# Side-chain swaps in a minibinder for a helix-turn-helix regulator

The starting design was a 69-residue helical minibinder, set against a helix-turn-helix transcriptional regulator from Myxococcales. Every structure and outcome here is a model's prediction, untested by experiment.

Target sequence: MPKGEDGVCVVERRLALLAGRFRAEILKALEQGEVHFNALKRLTGASANSLTRQVRALEEEGLVTSRRETRWGRNQYALTEAGRRTLAILDAVAKLPGP

Starting binder: NLSDRPLTADEALDELDKASDAAGVDGMASFFRLVKRQGHTPSQLASIRDATFMRYGENVADLFDEVIA

Predicted complex (target, then binder):
Amino acid sequence: MPKGEDGVCVVERRLALLAGRFRAEILKALEQGEVHFNALKRLTGASANSLTRQVRALEEEGLVTSRRETRWGRNQYALTEAGRRTLAILDAVAKLPGP
Amino acid sequence: NLSDRPLTADEALDELDKASDAAGVDGMASFFRLVKRQGHTPSQLASIRDATFMRYGENVADLFDEVIA
Repeated sequence: MPKGEDGVCVVERRLALLAGRFRAEILKALEQGEVHFNALKRLTGASANSLTRQVRALEEEGLVTSRRETRWGRNQYALTEAGRRTLAILDAVAKLPGP
Repeated sequence: NLSDRPLTADEALDELDKASDAAGVDGMASFFRLVKRQGHTPSQLASIRDATFMRYGENVADLFDEVIA
């Protein structure tokens, strides 16, 4: 198992990232295309503060990105390629045999 | 009346949207001047700044910083 700079298994670190509140839900919400911040709030039920923390964490890890049409316009959030692959893995995990 | 008391980040985003729709960047600047006057704590301002950044990006967040300073 590859280890990162802090000696922690890369898989373990990635799983810890995805276990954060609303994070899987945010990735799922972005599956069908770009979404504005308020739409993410609505879909997750998160406060602005909570959603900010969770989206920033996903952006820092390269799973989510943002763009805007104009300098002063609203951000639209989207999955990166890594984010799409991560969501596909989460979907596969959800299909594992359960109790 | 939201102008008479400190705003939560959620309230500020709603008001920022209205200001942007009404007058674009000039509306947003006017709203941030109102926020400056309303007696927000540093923590409350940080929350509004962070939400502004997430909703509108760096340029509008920089405008917030310029006005609040």

On the binder's first helix, D10 formed a salt bridge with target K41, and D17 and D21 did so with target R74. The third helix set M54 among target F37, T52, V55, R56 and Y77, and made backbone hydrogen bonds to target N75. Residues of the second and fourth helices gathered around W72, in a target loop.

## Y56→R

Y56→R was a predicted loss for binding. The third-helix tyrosine had rested on target G73 and R74, hydrogen-bonding to the latter. The variant had no reliable pose, so repulsion between the new arginine and target R74 is only a possible explanation.

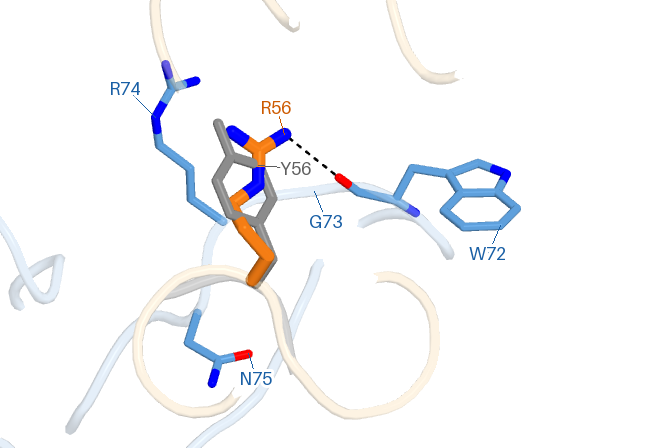
Y56→R beside target G73 and R74, with the old side chain gray, the new one orange and target residues blue. In every panel, a dashed line is a polar contact in that particular model; the description keeps to bonds found in a majority of the models.

## G57→Y

Judged against the starting design, the modelled effect of G57→Y on binding was a reduction. This loop glycine had grazed target R68 and N75. With tyrosine, the binder could not be placed with confidence; the turn may need glycine's small size or flexibility.

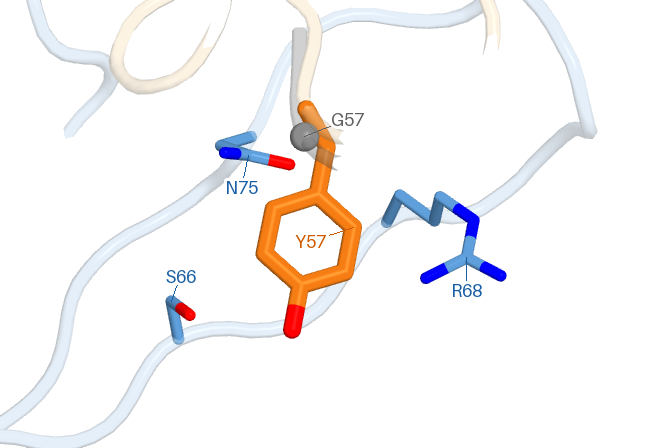
G57→Y near target S66, R68 and N75.

## Y56→F

Y56→F seemed to help predicted binding greatly, and the variant became the current lead. The ring still lay on target G73 and R74 but gave up its hydrogen bond, while binder D17 gained a backbone hydrogen bond with R74. Removing the hydroxyl may have let the target loop settle more favorably.

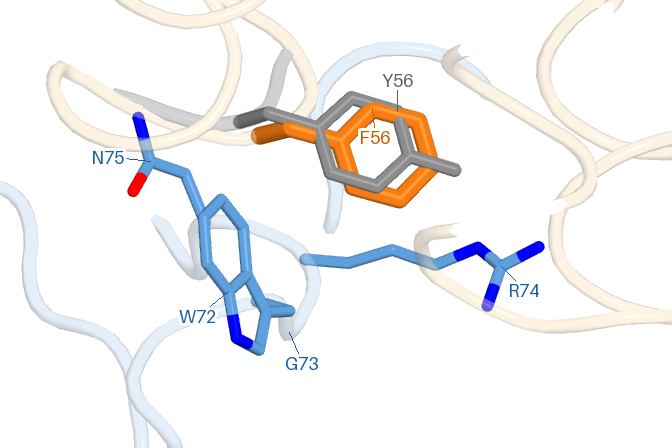
Y56→F beside target G73 and R74.

## A51→V

A51→V was a large predicted gain and was carried forward alongside F56. On the third helix, alanine had hardly reached target A48, whereas valine packed against it. The branched side chain probably filled a small gap with nonpolar surface.

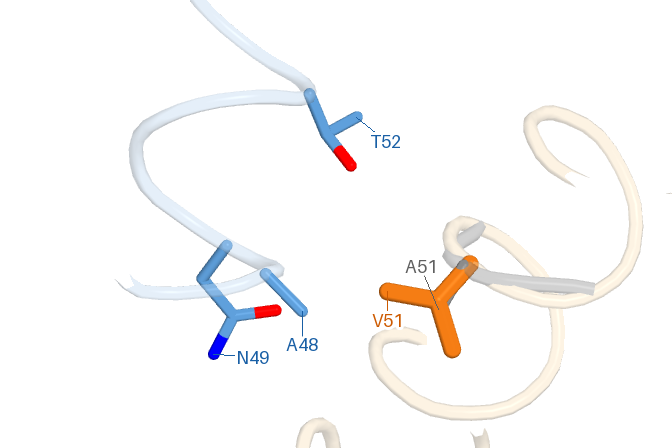
A51→V near target A48, N49 and T52.

## A9→L

Compared with the current lead, A9→L reduced computed binding. The first-helix alanine had only brushed target A48 and N49. Leucine leaned on N49, but neighboring binder D10 lost its packing on A48, suggesting that the extra bulk displaced a useful contact.

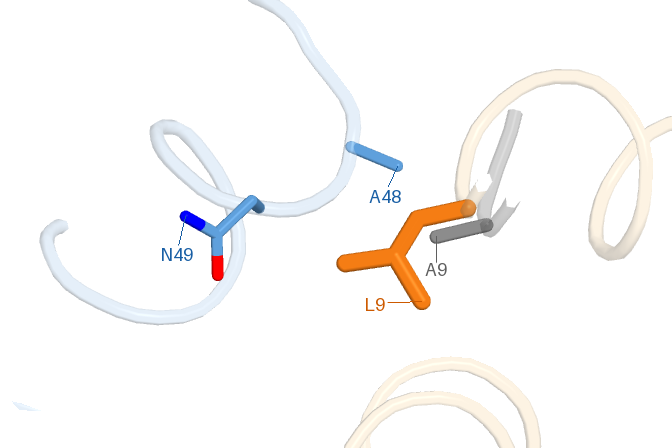
A9→L near target A48 and N49.

## F53→E

F53→E seemed binding-neutral in the model. This third-helix position kept its backbone hydrogen bond to target N75, and glutamate added a salt bridge with target R56. The cost of taking water away from the charges may have offset their attraction.

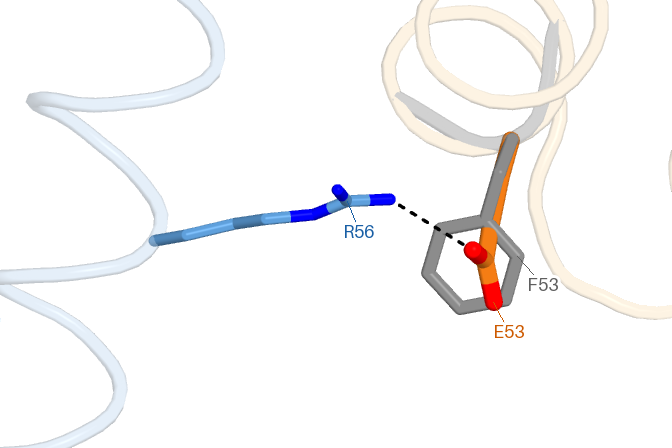
F53→E near target R56.

## V60→A

V60→A was predicted to be binding-neutral. Shrinking this fourth-helix valine removed most of its contact with target W72. Binder M28 and L63 packed against the tryptophan instead, perhaps making up the difference.

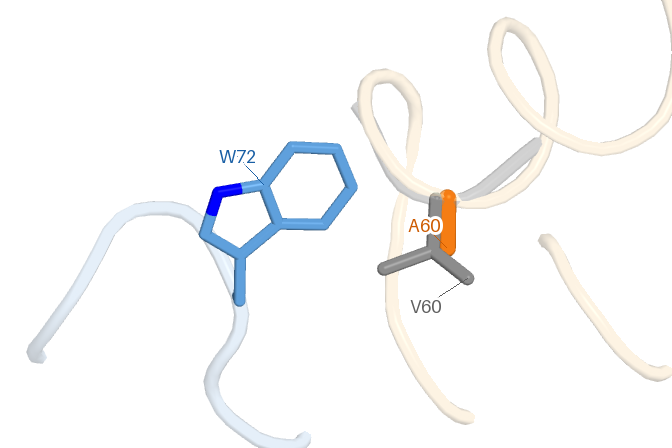
V60→A beside target W72.

## V25→I

The computed effect of V25→I was neutral against the current lead. Valine and isoleucine both rested on target W72 from the second helix, so the added carbon apparently offered little.

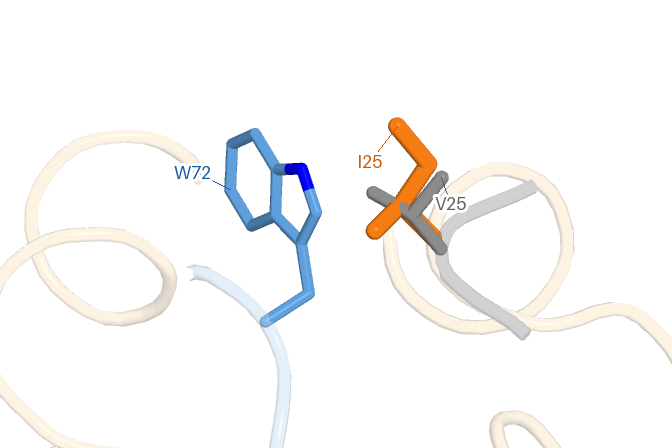
V25→I beside target W72.

## G57→A

G57→A seemed to hurt predicted binding badly. Glycine's light contact with target R68 and N75 again gave way to an uncertain pose. Since even a methyl group was poorly tolerated, the loop may need a backbone conformation that glycine adopts most easily.

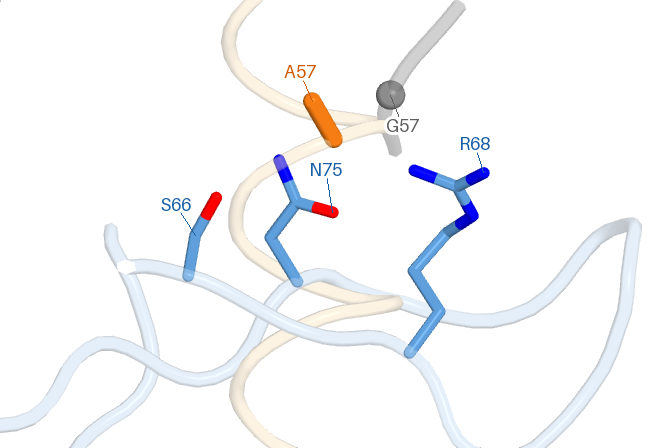
G57→A laid onto the earlier design's pose, near target S66, R68 and N75.

## V60→F

V60→F was a large loss for modelled binding. Phenylalanine packed on target W72 as valine had, but binder D10, L13 and D17 lost contacts with target A48, N38 and R74, respectively. A position that accepted alanine may have lacked room for a ring, shifting the first helix.

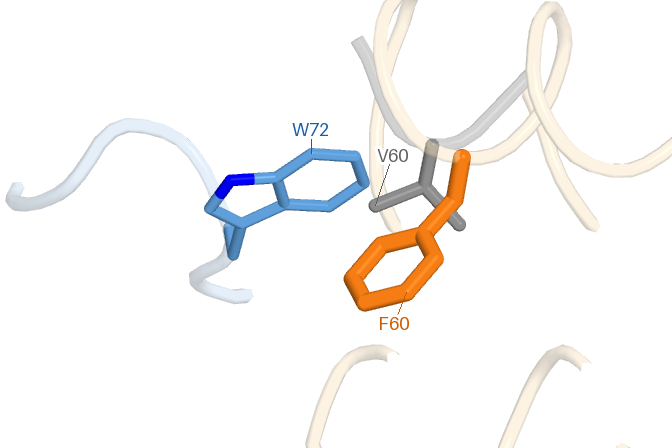
V60→F beside target W72.

## F56→Y

Relative to the current lead, F56→Y brought a reduction in predicted binding. Restoring the hydroxyl restored its hydrogen bond to target R74, but binder D17 lost its backbone hydrogen bond with that residue. This mirrored the earlier swap and suggested that the two bonds compete.

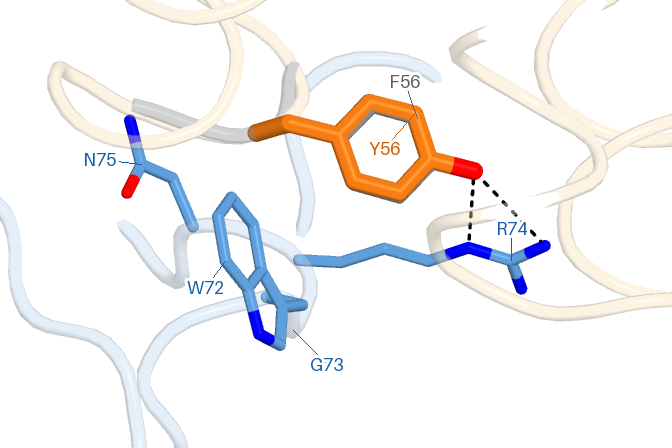
F56→Y beside target G73 and R74.

## F53→L

F53→L seemed to leave computed binding about the same. Like phenylalanine and glutamate, leucine kept the backbone hydrogen bond to target N75, which probably explains why the side chain mattered so little.

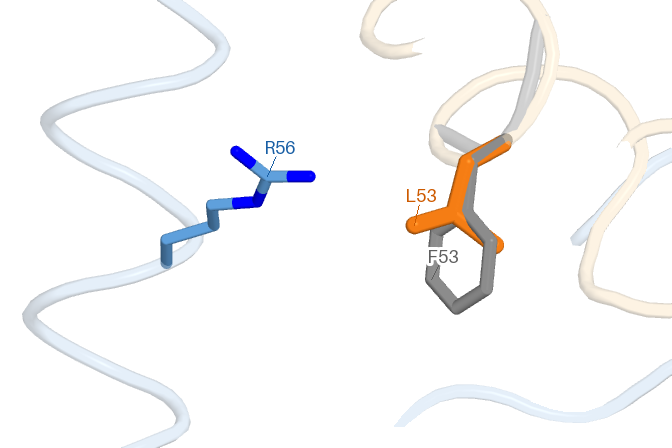
F53→L near target R56.

## F56→L

F56→L was a large predicted loss. Leucine still packed on target R74 but no longer on G73, and binder D17's backbone hydrogen bond with R74 disappeared. A flat ring probably covers this stretch of loop better than a branched side chain.

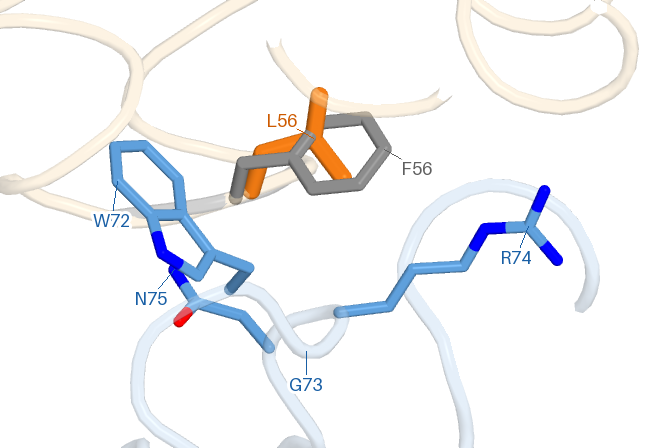
F56→L beside target G73 and R74.

## D50→S

The modelled effect of D50→S was a steep reduction in binding. The third-helix aspartate had formed a salt bridge with target R56, while serine only skimmed T52 and R56. Binder D10's salt bridge with target K41 went too, so the charge at position 50 may help seat the wider interface.

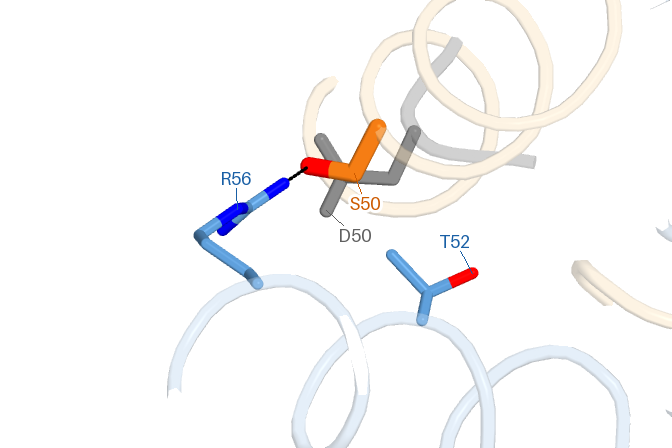
D50→S near target T52 and R56.

## M28→R

M28→R seemed to hurt binding in the prediction. The second-helix methionine had lightly touched target W72. Arginine hydrogen-bonded to that residue's backbone but brought positive charge close to target R74, and binder F56 slipped off target G73. Those costs probably outweighed the new bond.

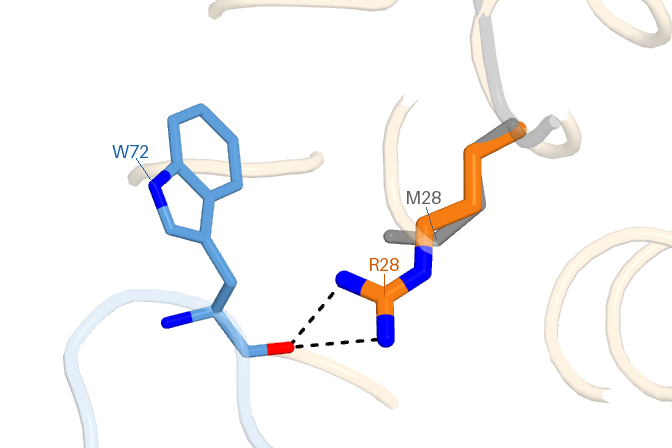
M28→R beside target W72.

## R55→F

R55→F was a large loss for computed binding. The third-helix arginine had packed on target N38 and R74, despite sharing R74's charge. Phenylalanine kept that packing and removed the repulsion, yet the backbone hydrogen bonds of binder F53 to target N75 and binder D17 to target R74 vanished. The ring may have suited this polar site poorly.

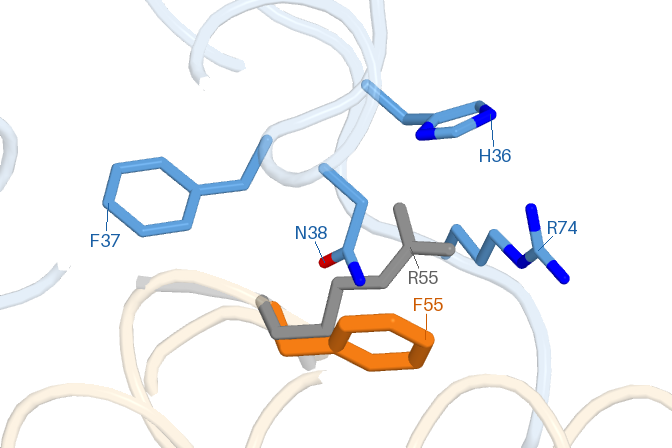
R55→F among target H36, F37, N38 and R74.

## F56→K

Against the current lead, F56→K sharply reduced predicted binding. Lysine made only glancing contacts along the target loop where phenylalanine had packed, and binder D17 and D21 lost their salt bridges with target R74. Losing the ring and adding positive charge probably both contributed.

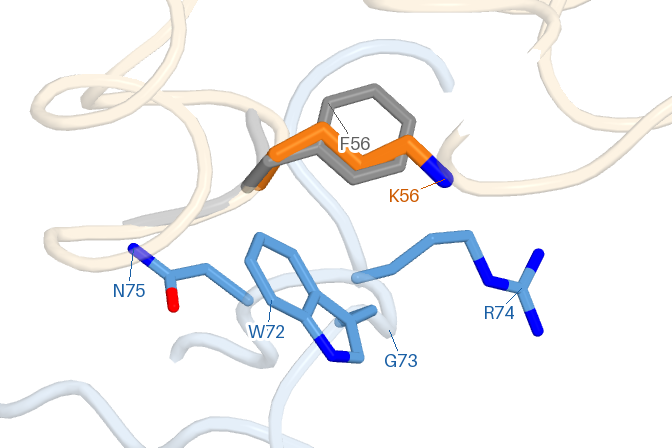
F56→K near target W72, G73, R74 and N75.

## M28→E

M28→E seemed to hurt modelled binding greatly. Glutamate held no stable target contact, and binder F56 and N59 lost their packing on target G73 and R71. With both charges disfavored, methionine may support this region in a way its faint contact with target W72 does not reveal.

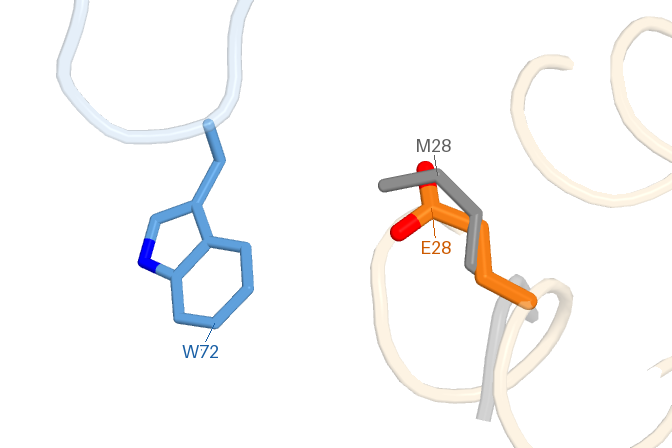
M28→E near target W72.

## R55→E

R55→E was a predicted gain, and the variant became the current lead. Where arginine had placed a like charge beside target R74, glutamate formed a salt bridge. It also hydrogen-bonded to target H36 and the backbone of target F37 and N38, while keeping the backbone pairing with target N75. Given the phenylalanine result, the benefit probably came from these new polar contacts rather than from simply removing a positive charge.

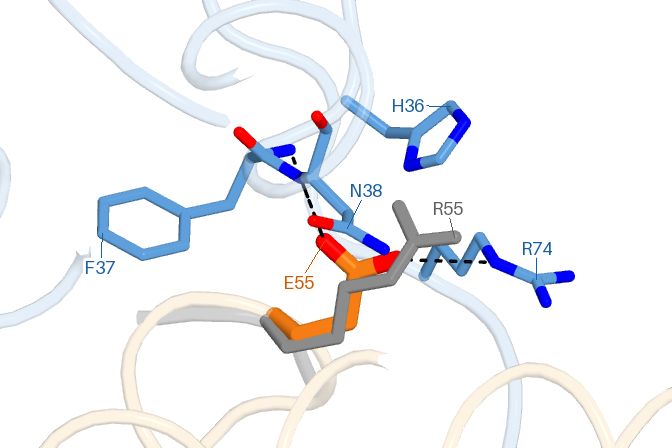
R55→E among target H36, F37, N38 and R74.

## The final design

The best design overall carried A51→V/R55→E/Y56→F. It was predicted to bind far better than the starting design, with a confidently modelled interface.

Final binder: NLSDRPLTADEALDELDKASDAAGVDGMASFFRLVKRQGHTPSQLASIRDVTFMEFGENVADLFDEVIA

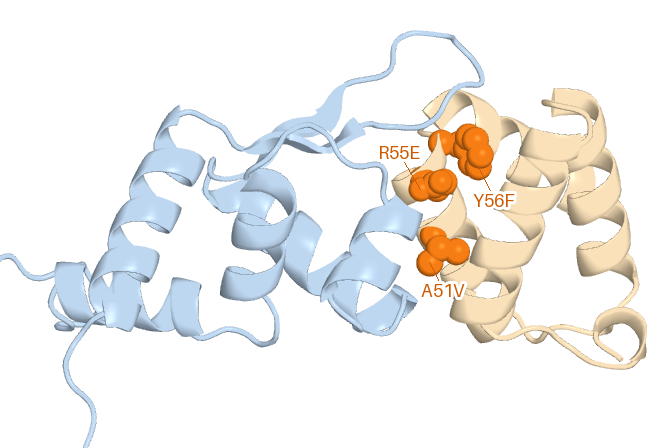
The final complex, with the target pale blue, the binder pale orange and the side chains that differ from the start shown as orange spheres.

## What this target wants from a binder

The predictions favored acidic side chains facing the target's positive charges: binder D10 at K41, D50 at R56, and D17, D21 and E55 at R74. Of these, only positions 50 and 55 were swapped. An extra salt bridge from position 53 added no evident benefit, as that position appeared to work through its backbone.

They also favored nonpolar side chains of the right shape: valine at binder position 51 against target A48, and phenylalanine at 56 across target G73 and R74. Binder M54 and L13 packed against target F37 and its surroundings, though neither was varied. Around target W72, modest nonpolar residues sufficed, with valine or isoleucine at binder position 25 and valine or alanine at 60.

In the binder, the models argued for keeping G57 and against extra bulk at 9 or 60, either charge at 28, a ring at 55, and a hydroxyl, leucine or positive charge at 56. A new contact was favored only when the surrounding interface largely held together.